The target was Cas6/Csy4, a bacterial type I-F CRISPR-associated endoribonuclease.

Target sequence: MRPDVYCNVELRGRQGLPAALFVGKALSILHPHFSKHSDTFAVAFPELWKGDVPSPGKTLRLFSTDRDALEAALDLLEQDPHLRDLLNLQRVRKVPEAWEGPWVVHERFRVPSRKGKDETHQAKRLRLRASRLAEAQRLPYLKLRSRSNGQEFSLFFQTQEVSAFPKFLGTPDGYGLSRPSAPVPLPKLE

Starting nanobody, numbered sequentially rather than by an antibody scheme: QVQLVESGGGLVQAGGSLRLSCAASGSTENVLESGWYRQAPGKERELVAAIRVTGAARYADSVKGRFTISRDNAKNTVYLQMNSLKPEDTAVYYCNFALLGALDGGIITNDYWGKGTPVTVSS

The predicted pose of the binder on its target:
């Protein structure tokens, strides 16, 4: 995916609840819309804090290949009675055509299933699983709610800045993030 | 599967100090973060301080420099040292532990809450 337009969706925190919580709520609202528009949306976190207490920050930068789909996504956020008073939506802007870098890749961090197809490697898989759960303790994350069953879950991600555009582009997942080994590079705009 | 017991609350004069404790029992593997929240009458619950299992701490602006969060890993206990207390610190203080779990296809975060310990700061 190569985006054409973007919008910064800024969320306020309130009463001791951090802004990143409401970024997670916004992404939960957008997820069904992303699922209907394959390869159309990606997200970045321009205020990502990687320091001592990692956080996605207060801003969801929403990229799209389709301006009308992007505007419909913003309408979904503005119609939500729990978010609308916390939103500060910037104007939809074009991605610069001659962007020379850098780019950012936000990759969803996943953990191996407890049971896999290859039982002869189960001990190695379980050690990798434990190692990745421990690694997640040092990563930023978003709390999300499944719309199908209402269950909360946490979406952890890793971020790389890259100075060269990759030869092959991945397809964003249902939350607008890169899949493992399939980068969706986004311009690191100001 | 995790039970939290807060202690150390009470009545204190403005300018005084209290130390809150929260002991966790049960299945306490894979702790991501522990913390303290508070809720004053007529207000929503708000974060006071949180500490990652790494030892990194964050604080609400209203308590920075006065409160210190710490963790004793061997006892599965988190502490809040509250100094220079003000009447506006009056609230019920709740302990929180956030643990990582995994379901098929993803990571989950399970929050566990204490019953709360009242703190009253009189002028």
């Amino acid at each position: 995916m190569r985006p054409d337009v973007y919008c910064n969706v800024e969320l306020r925190g309130r009463q001791g609840l951090p802004a990143a919580l409401f970024v997670g709520k916004a992404l939960s609202i957008l997820h069904p819309h992303f699922s209907k528009h394959s390869d159309t949306f990606a997200v970045a976190f321009p205020e990502l804090w990687k320091g001592d207490v990692p956080s996605p920050g207060k801003t969801l930068r929403l990229f799209s290949t389709d301006r009308d789909a992007l505007e419909a996504a913003l309408d979904l956020l503005e119609q939500d009675p729990h978010l609308r008073d916390l939103l500060n939506l910037q104007r939809v802007r074009k991605v610069p055509e001659a962007w020379e870098g850098p780019w950012v890749v936000h990759e969803r961090f996943r953990v191996p299933s407890r049971k896999g197809k290859d039982e002869t490697h189960q001990a190695k898989r379980l050690r990798l699983r434990a190692s990745r759960l421990a690694e997640a303790q040092r990563l930023p994350y978003l709390k999300l709610r499944s719309r199908s069953n209402g269950q909360e879950f946490s979406l952890f991600f890793q971020t790389q800045e890259v100075s060269a555009f990759p030869k092959f582009l991945g397809t964003p997942d249902g939350y607008g993030l890169s899949r493992p080994s399939a980068p969706v590079p986004l311009p690191k705009l100001e | 599967q995790v039970q939290l017991v807060e202690s150390g609350g009470g009545l204190v004069q403005a300018g005084g100090s209290l130390r809150l404790s929260c002991a966790a029992s049960g299945s306490t593997e894979n702790v991501l973060e522990s913390g303290w929240y508070r809720q004053a009458p007529g207000k929503e619950r708000e974060l006071v301080a949180a500490i990652r299992v790494t030892g990194a701490a964050r604080y609400a602006d209203s308590v920075k420099g006065r409160f210190t969060i710490s963790r004793d890993n061997a006892k599965n206990t988190v502490y809040l040292q509250m100094n220079s207390l003000k009447p506006e610190d009056t609230a019920v203080y709740y302990c929180n532990f956030a643990l990582l779990g995994a379901l098929d296809g993803g990571i989950i975060t399970n929050d566990y809450w204490g019953k709360g310990t009242p703190v009253t700061v009189s002028s």

All structures and binding effects here were computed, so they are plausible estimates rather than measurements.

The first design combined L32F in CDR1 with I108F in CDR3, and it was a poorer predicted binder than the start. Leu32 had rested against the target's Gln137 and Tyr141, and Ile108 against its Phe153. With both rings present, the nanobody could not be placed reliably, and neither substitution could be blamed individually.

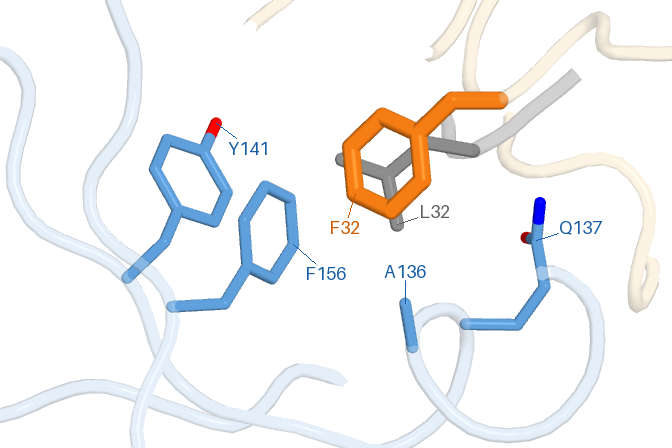
L32F near target Gln137, Tyr141 and Phe156, with the old side chain gray, the new one orange and target residues blue. In every panel, a dashed line is a polar contact in that particular model; the text follows the consensus of the predictions, so the two can differ.

With R52E in CDR2 and G105R in CDR3, computed binding went down sharply. Arg52 had hydrogen-bonded to the target backbone at Pro54 and Gln137, and the Gly105 backbone to target Arg110. No dependable pose emerged. Glutamate cannot donate hydrogen bonds as arginine does, which may have contributed.

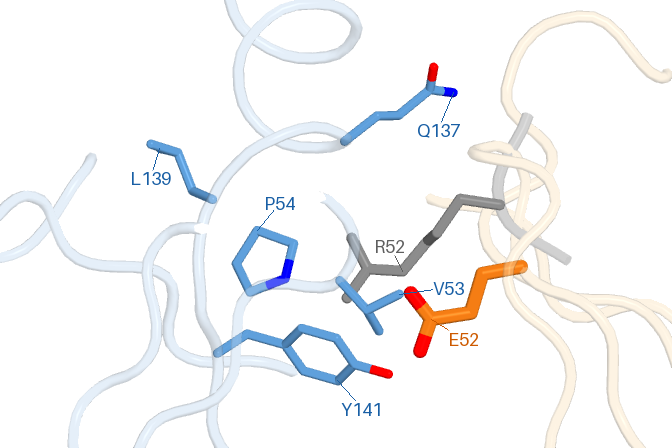
R52E beside target Val53, Pro54, Gln137 and Leu139.

L32Y, made alone on the starting sequence, was expected to hurt. Leucine's packing on target Gln137 and Tyr141 gave way to an uncertain pose. Together with the earlier phenylalanine design, this suggested that the site suited a branched aliphatic side chain better than a ring.

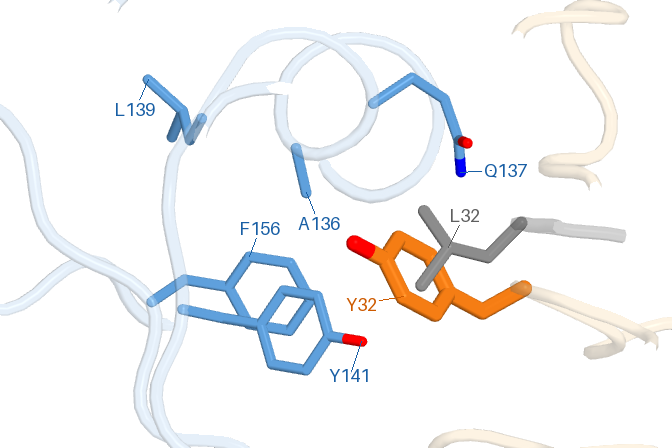
L32Y among target Gln137, Leu139, Tyr141 and Phe156.

I107F in CDR3 made the modelled interaction stronger. Isoleucine had touched target Phe109, Val111 and Phe156, and its backbone had hydrogen-bonded to that of Ser154. Phenylalanine kept all of this and extended the packing to Arg110, Leu133, Ala136 and Ser154, apparently filling a largely hydrophobic patch more completely.

Elsewhere, binder Arg52 gained a bond to the target's Leu139 backbone, while binder Thr109 gained packing on Tyr141 and a backbone bond to Ser154. Backbone bonds from binder Val31 and Leu47 were lost. This design became the current lead.

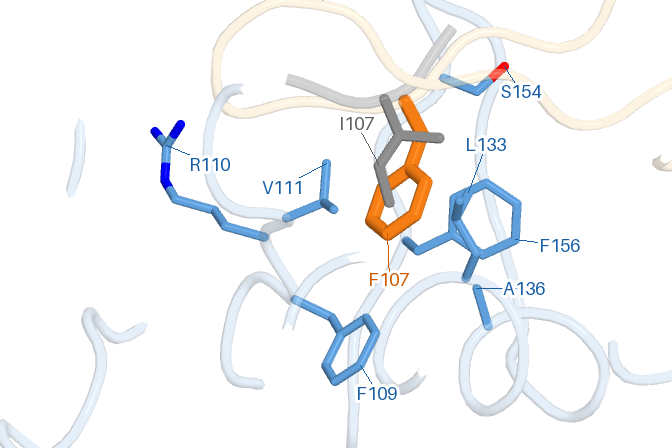
I107F among target Phe109, Val111, Leu133, Ala136 and Phe156.

The F107L design was predicted to bind more weakly than the current lead. Leucine retained only the packing on target Phe109, Val111 and Phe156, and the backbone bond to Ser154 disappeared, as did the recent gains at binder Arg52 and Thr109. Hydrophobicity alone seemed insufficient without the ring's size and shape.

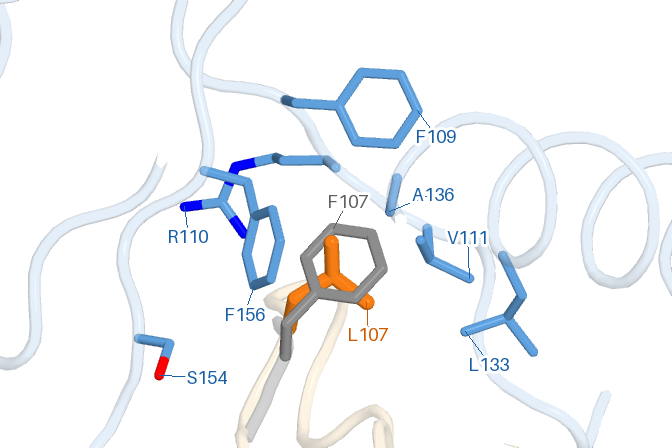
F107L with target Phe109, Val111, Ser154 and Phe156.

T109N in CDR3 gave a far poorer predicted binder. Threonine had packed against target Tyr141 and Phe156 while hydrogen-bonding to Ser154 through both backbone and side chain. The asparagine design had no trustworthy pose. Although also polar, asparagine lacks the compact pairing of methyl and hydroxyl that probably suited this mixed surface.

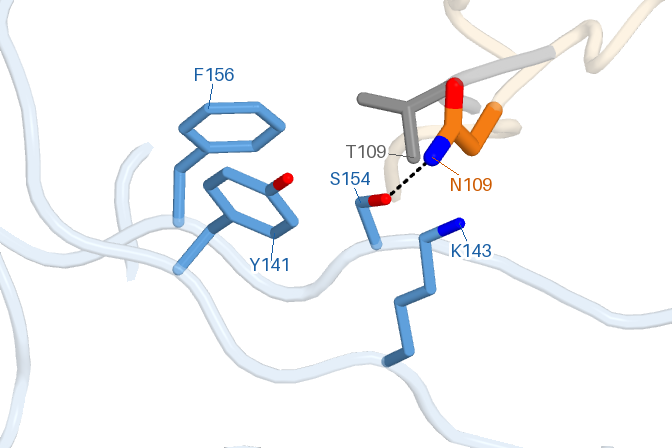
T109N beside target Tyr141, Ser154 and Phe156.

L103E in CDR3 left computed binding about the same. Leucine had only brushed the target around Val111, Arg129 and Phe153, and glutamate merely grazed Arg129, forming no salt bridge. Having an opposite charge nearby was apparently not enough, and the substitution was not kept.

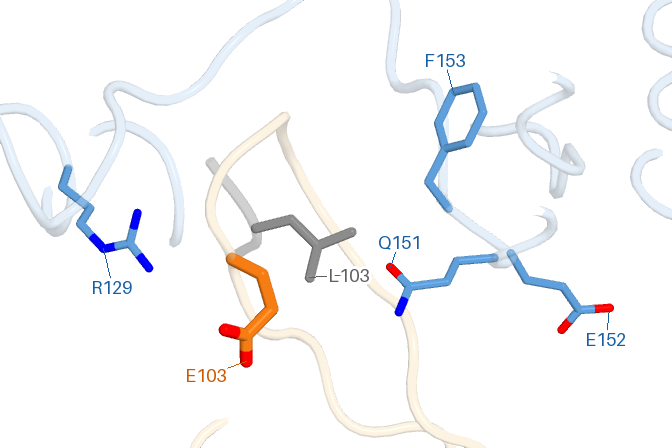
L103E near target Arg129, Gln151, Glu152 and Phe153.

Next door, A102V was expected to hurt badly. Alanine had nestled against target Val111 and Leu133, with a backbone hydrogen bond to Arg129. With valine, the complex could not be modelled with confidence, perhaps because there was no room for a branched side chain.

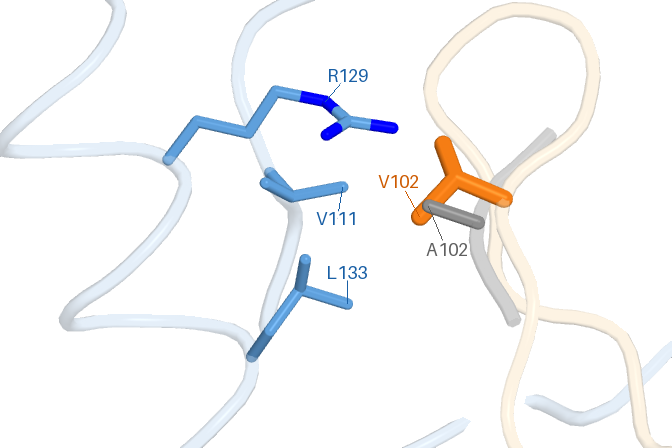
A102V with target Val111, Arg129 and Leu133.

When F107H was paired with T109M, the modelled interaction got much weaker. The original residues had both packed on target Phe156 and hydrogen-bonded to Ser154, whereas the new design had no reliable placement. Histidine is smaller and more polar than phenylalanine, and methionine has no hydroxyl, so either could have been responsible.

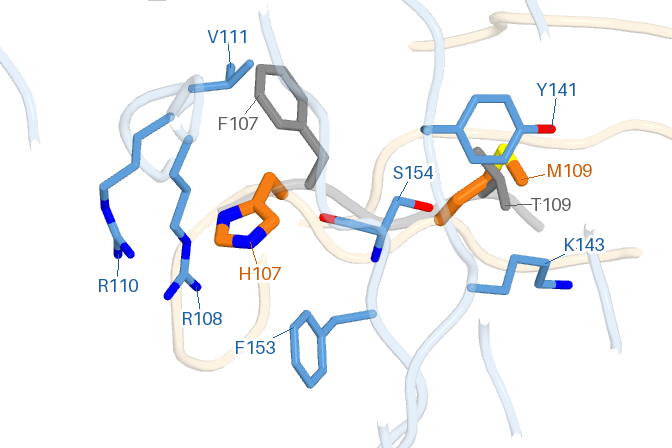
F107H and T109M amid target Val111, Tyr141, Phe153 and Ser154.

G105P with T109I lowered computed binding. Proline kept the backbone bond to target Arg110, added one to Arg108 and packed against Phe153. Isoleucine touched target Tyr141 and Ser154 but lacked threonine's hydrogen bonds and its Phe156 contact. The pose shifted, and binder Arg52 lost its bond to target Leu139. These losses may have outweighed the new contacts.

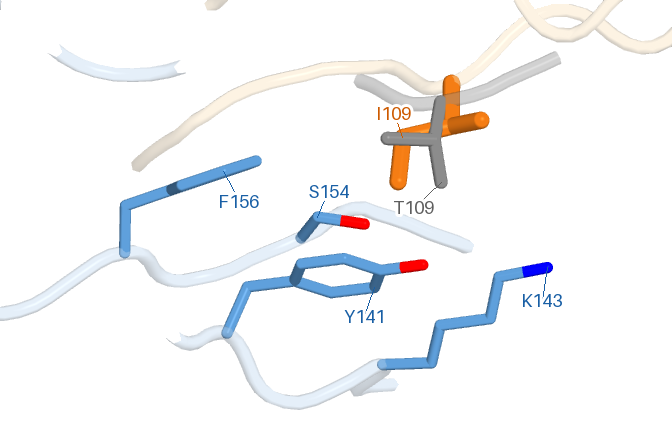
T109I beside target Tyr141, Lys143, Ser154 and Phe156.

A56Y in CDR2 produced a poorer predicted binder. Alanine had touched target Asp52, and tyrosine reached target Val53 as well, but binder Arg52 again lost its bond to the Leu139 backbone. The added bulk may have disturbed a more valuable neighbouring interaction.

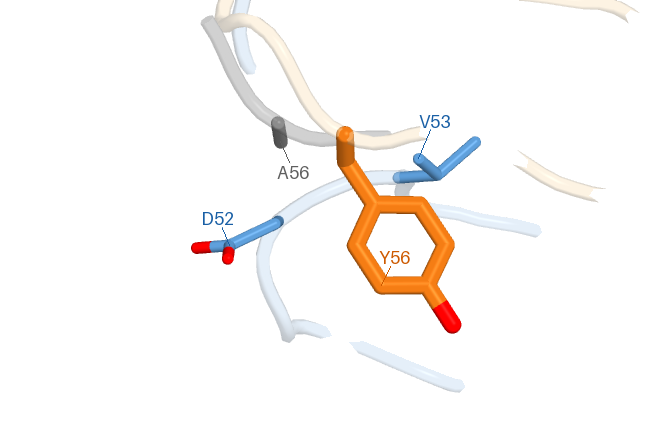
A56Y next to target Asp52 and Val53.

G106S in CDR3 made little difference to predicted binding. Glycine had skimmed target Val111, while serine hydrogen-bonded to Arg108. Such a bond may do little more than replace one with water. The current lead still carried only I107F.

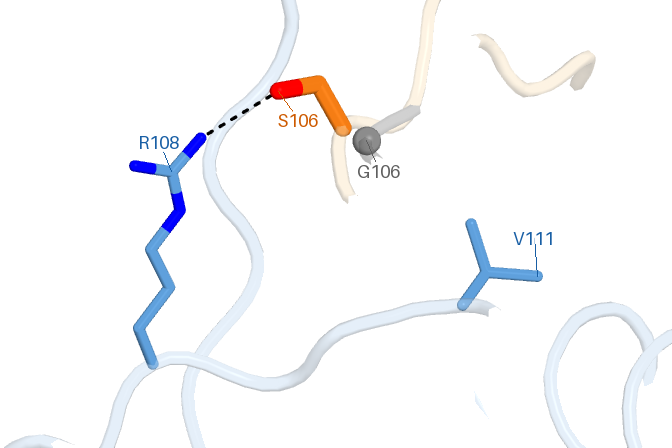
G106S near target Arg108 and Val111.

With A56G, the nanobody was predicted to bind much more tightly. Alanine's packing on target Asp52 dwindled to faint contact with Asp52 and Val53, while binder Leu32 gained packing on target Phe156. These contacts hardly explained so large a gain. Glycine may have relieved crowding or allowed a more favorable loop conformation, consistent with the tyrosine result. A56G joined I107F in the current lead.

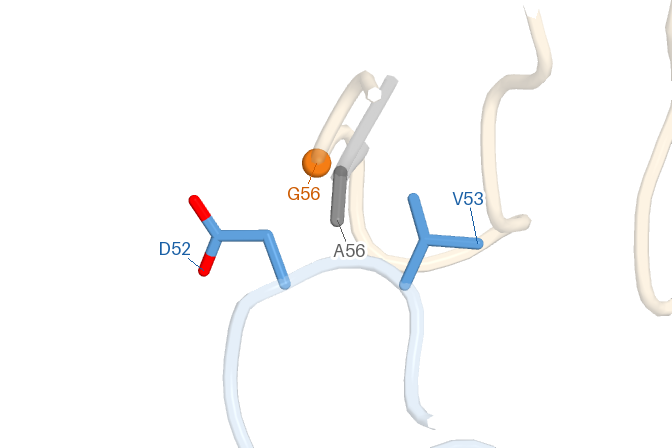
A56G next to target Asp52 and Val53.

Combining G106N with F107I sent computed binding far down. Asparagine, like glycine, made only glancing contact. Isoleucine retained target Phe109, Val111 and Phe156 but gave up the ring's reach to the helix at Arg132, Leu133 and Ala136, along with the backbone bond to Ser154. Earlier single substitutions made the loss of the ring a likely contributor, though G106N could also have mattered.

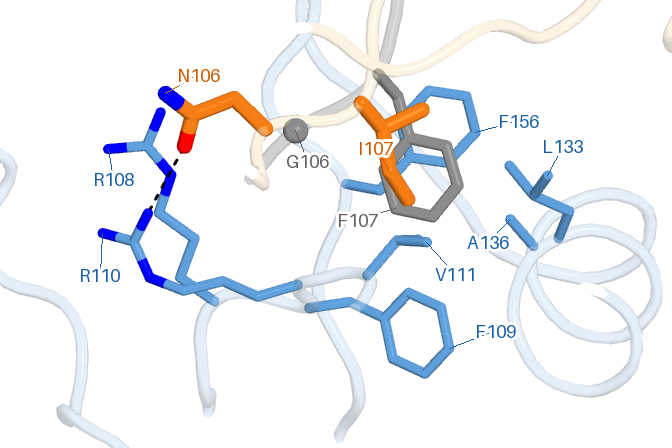
F107I and G106N among target Arg108, Phe109, Val111, Leu133 and Phe156.

R52Y together with G105P greatly weakened the modelled interaction. Arg52 had been bonding to the target backbone at Pro54, Gln137 and Leu139, whereas Gly105 only skirted the target loop around Pro112. The new pose was too uncertain to read. Tyrosine probably could not reproduce arginine's network, and proline may also have constrained CDR3.

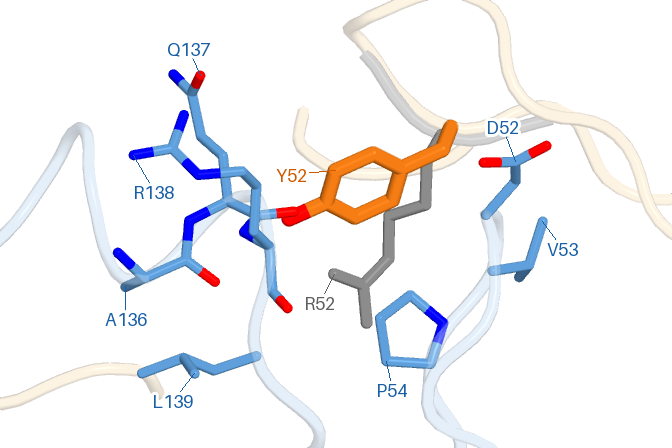
R52Y, laid onto the earlier design's pose, near target Pro54, Gln137 and Leu139.

The design carrying L103Y and D104Y in CDR3 was a much poorer predicted binder. In the current lead, the Leu103 backbone bonded to target Arg129 and Asp104 lay against Ser113. Tyr103 scarcely reached target Gln151, Tyr104 found no consistent partner, and binder Ala102 lost its packing on Leu133. The larger side chains seemed to unseat this stretch of loop.

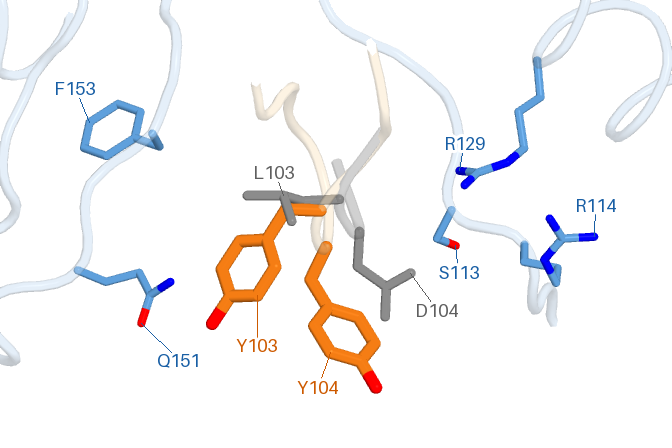
L103Y and D104Y near target Ser113, Arg129 and Gln151.

N30I in CDR1 and R58N in CDR2 were together expected to help. Asn30 had lacked any stable contact, and isoleucine only brushed target Gln137. Asn58 packed against target Val53, as arginine had. Framework Glu44 gained packing on target Gln15, while binder Thr54 lost its contact with Gln137. These small changes did not clearly explain the gain or show which substitution supplied it. Both were kept.

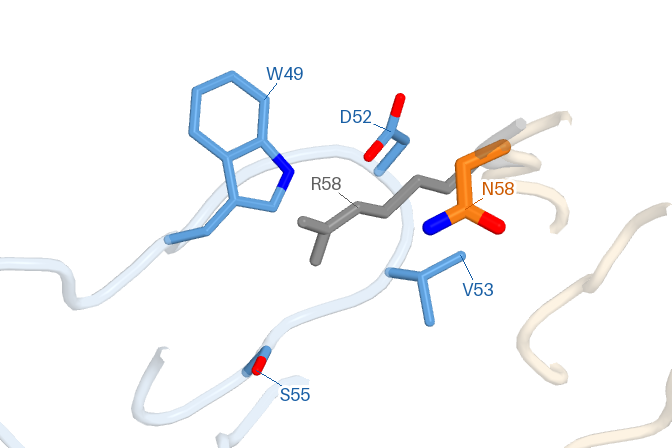
R58N with target Trp49, Asp52, Val53 and Ser55.

The best design overall, a far better predicted binder than the start, carried N30I, A56G, R58N and I107F: QVQLVESGGGLVQAGGSLRLSCAASGSTEIVLESGWYRQAPGKERELVAAIRVTGGANYADSVKGRFTISRDNAKNTVYLQMNSLKPEDTAVYYCNFALLGALDGGFITNDYWGKGTPVTVSS

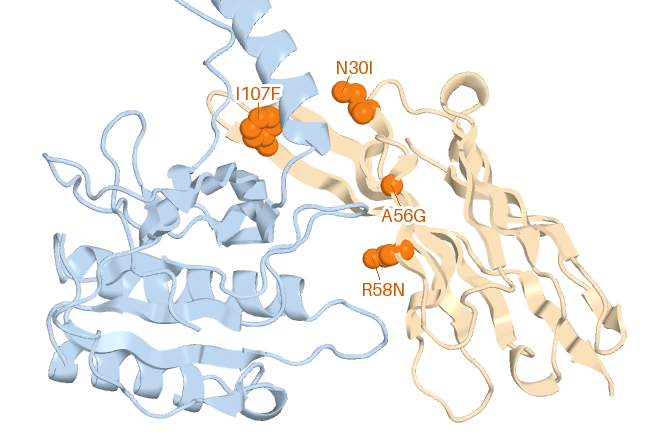
The final complex, with the target pale blue, the binder pale orange and side chains that differ from the start as orange spheres.

The predictions favored an interface centred on CDR3. At binder position 107 they preferred phenylalanine, which spanned the target's Phe109 to Val111 loop, its Leu133 helix and its Ser154 to Phe156 strand. At binder position 109 they preferred threonine, which combined packing on aromatic residues with hydrogen bonds to Ser154. They also favored a small alanine at 102, leucine at 32, arginine at 52 to engage the target backbone, glycine at 56, and Ile30 with Asn58 as a pair.

In the confidently modelled final complex, further support came from binder Leu100 on target Leu133 and Phe156, a salt bridge from binder Asp111 to target Lys143, and framework Tyr37, Glu44 and Arg45 around target Gln15 and Gly16. None of those binder positions was varied.

The predictions argued against added bulk at binder positions 32, 56 and 102, aliphatic replacements at 107, and asparagine at 109. Replacing Arg52 or placing tyrosines at 103 and 104 also fared poorly, though only in combined substitutions. An extra contact did not reliably raise computed binding, particularly when existing hydrogen bonds were lost along the way.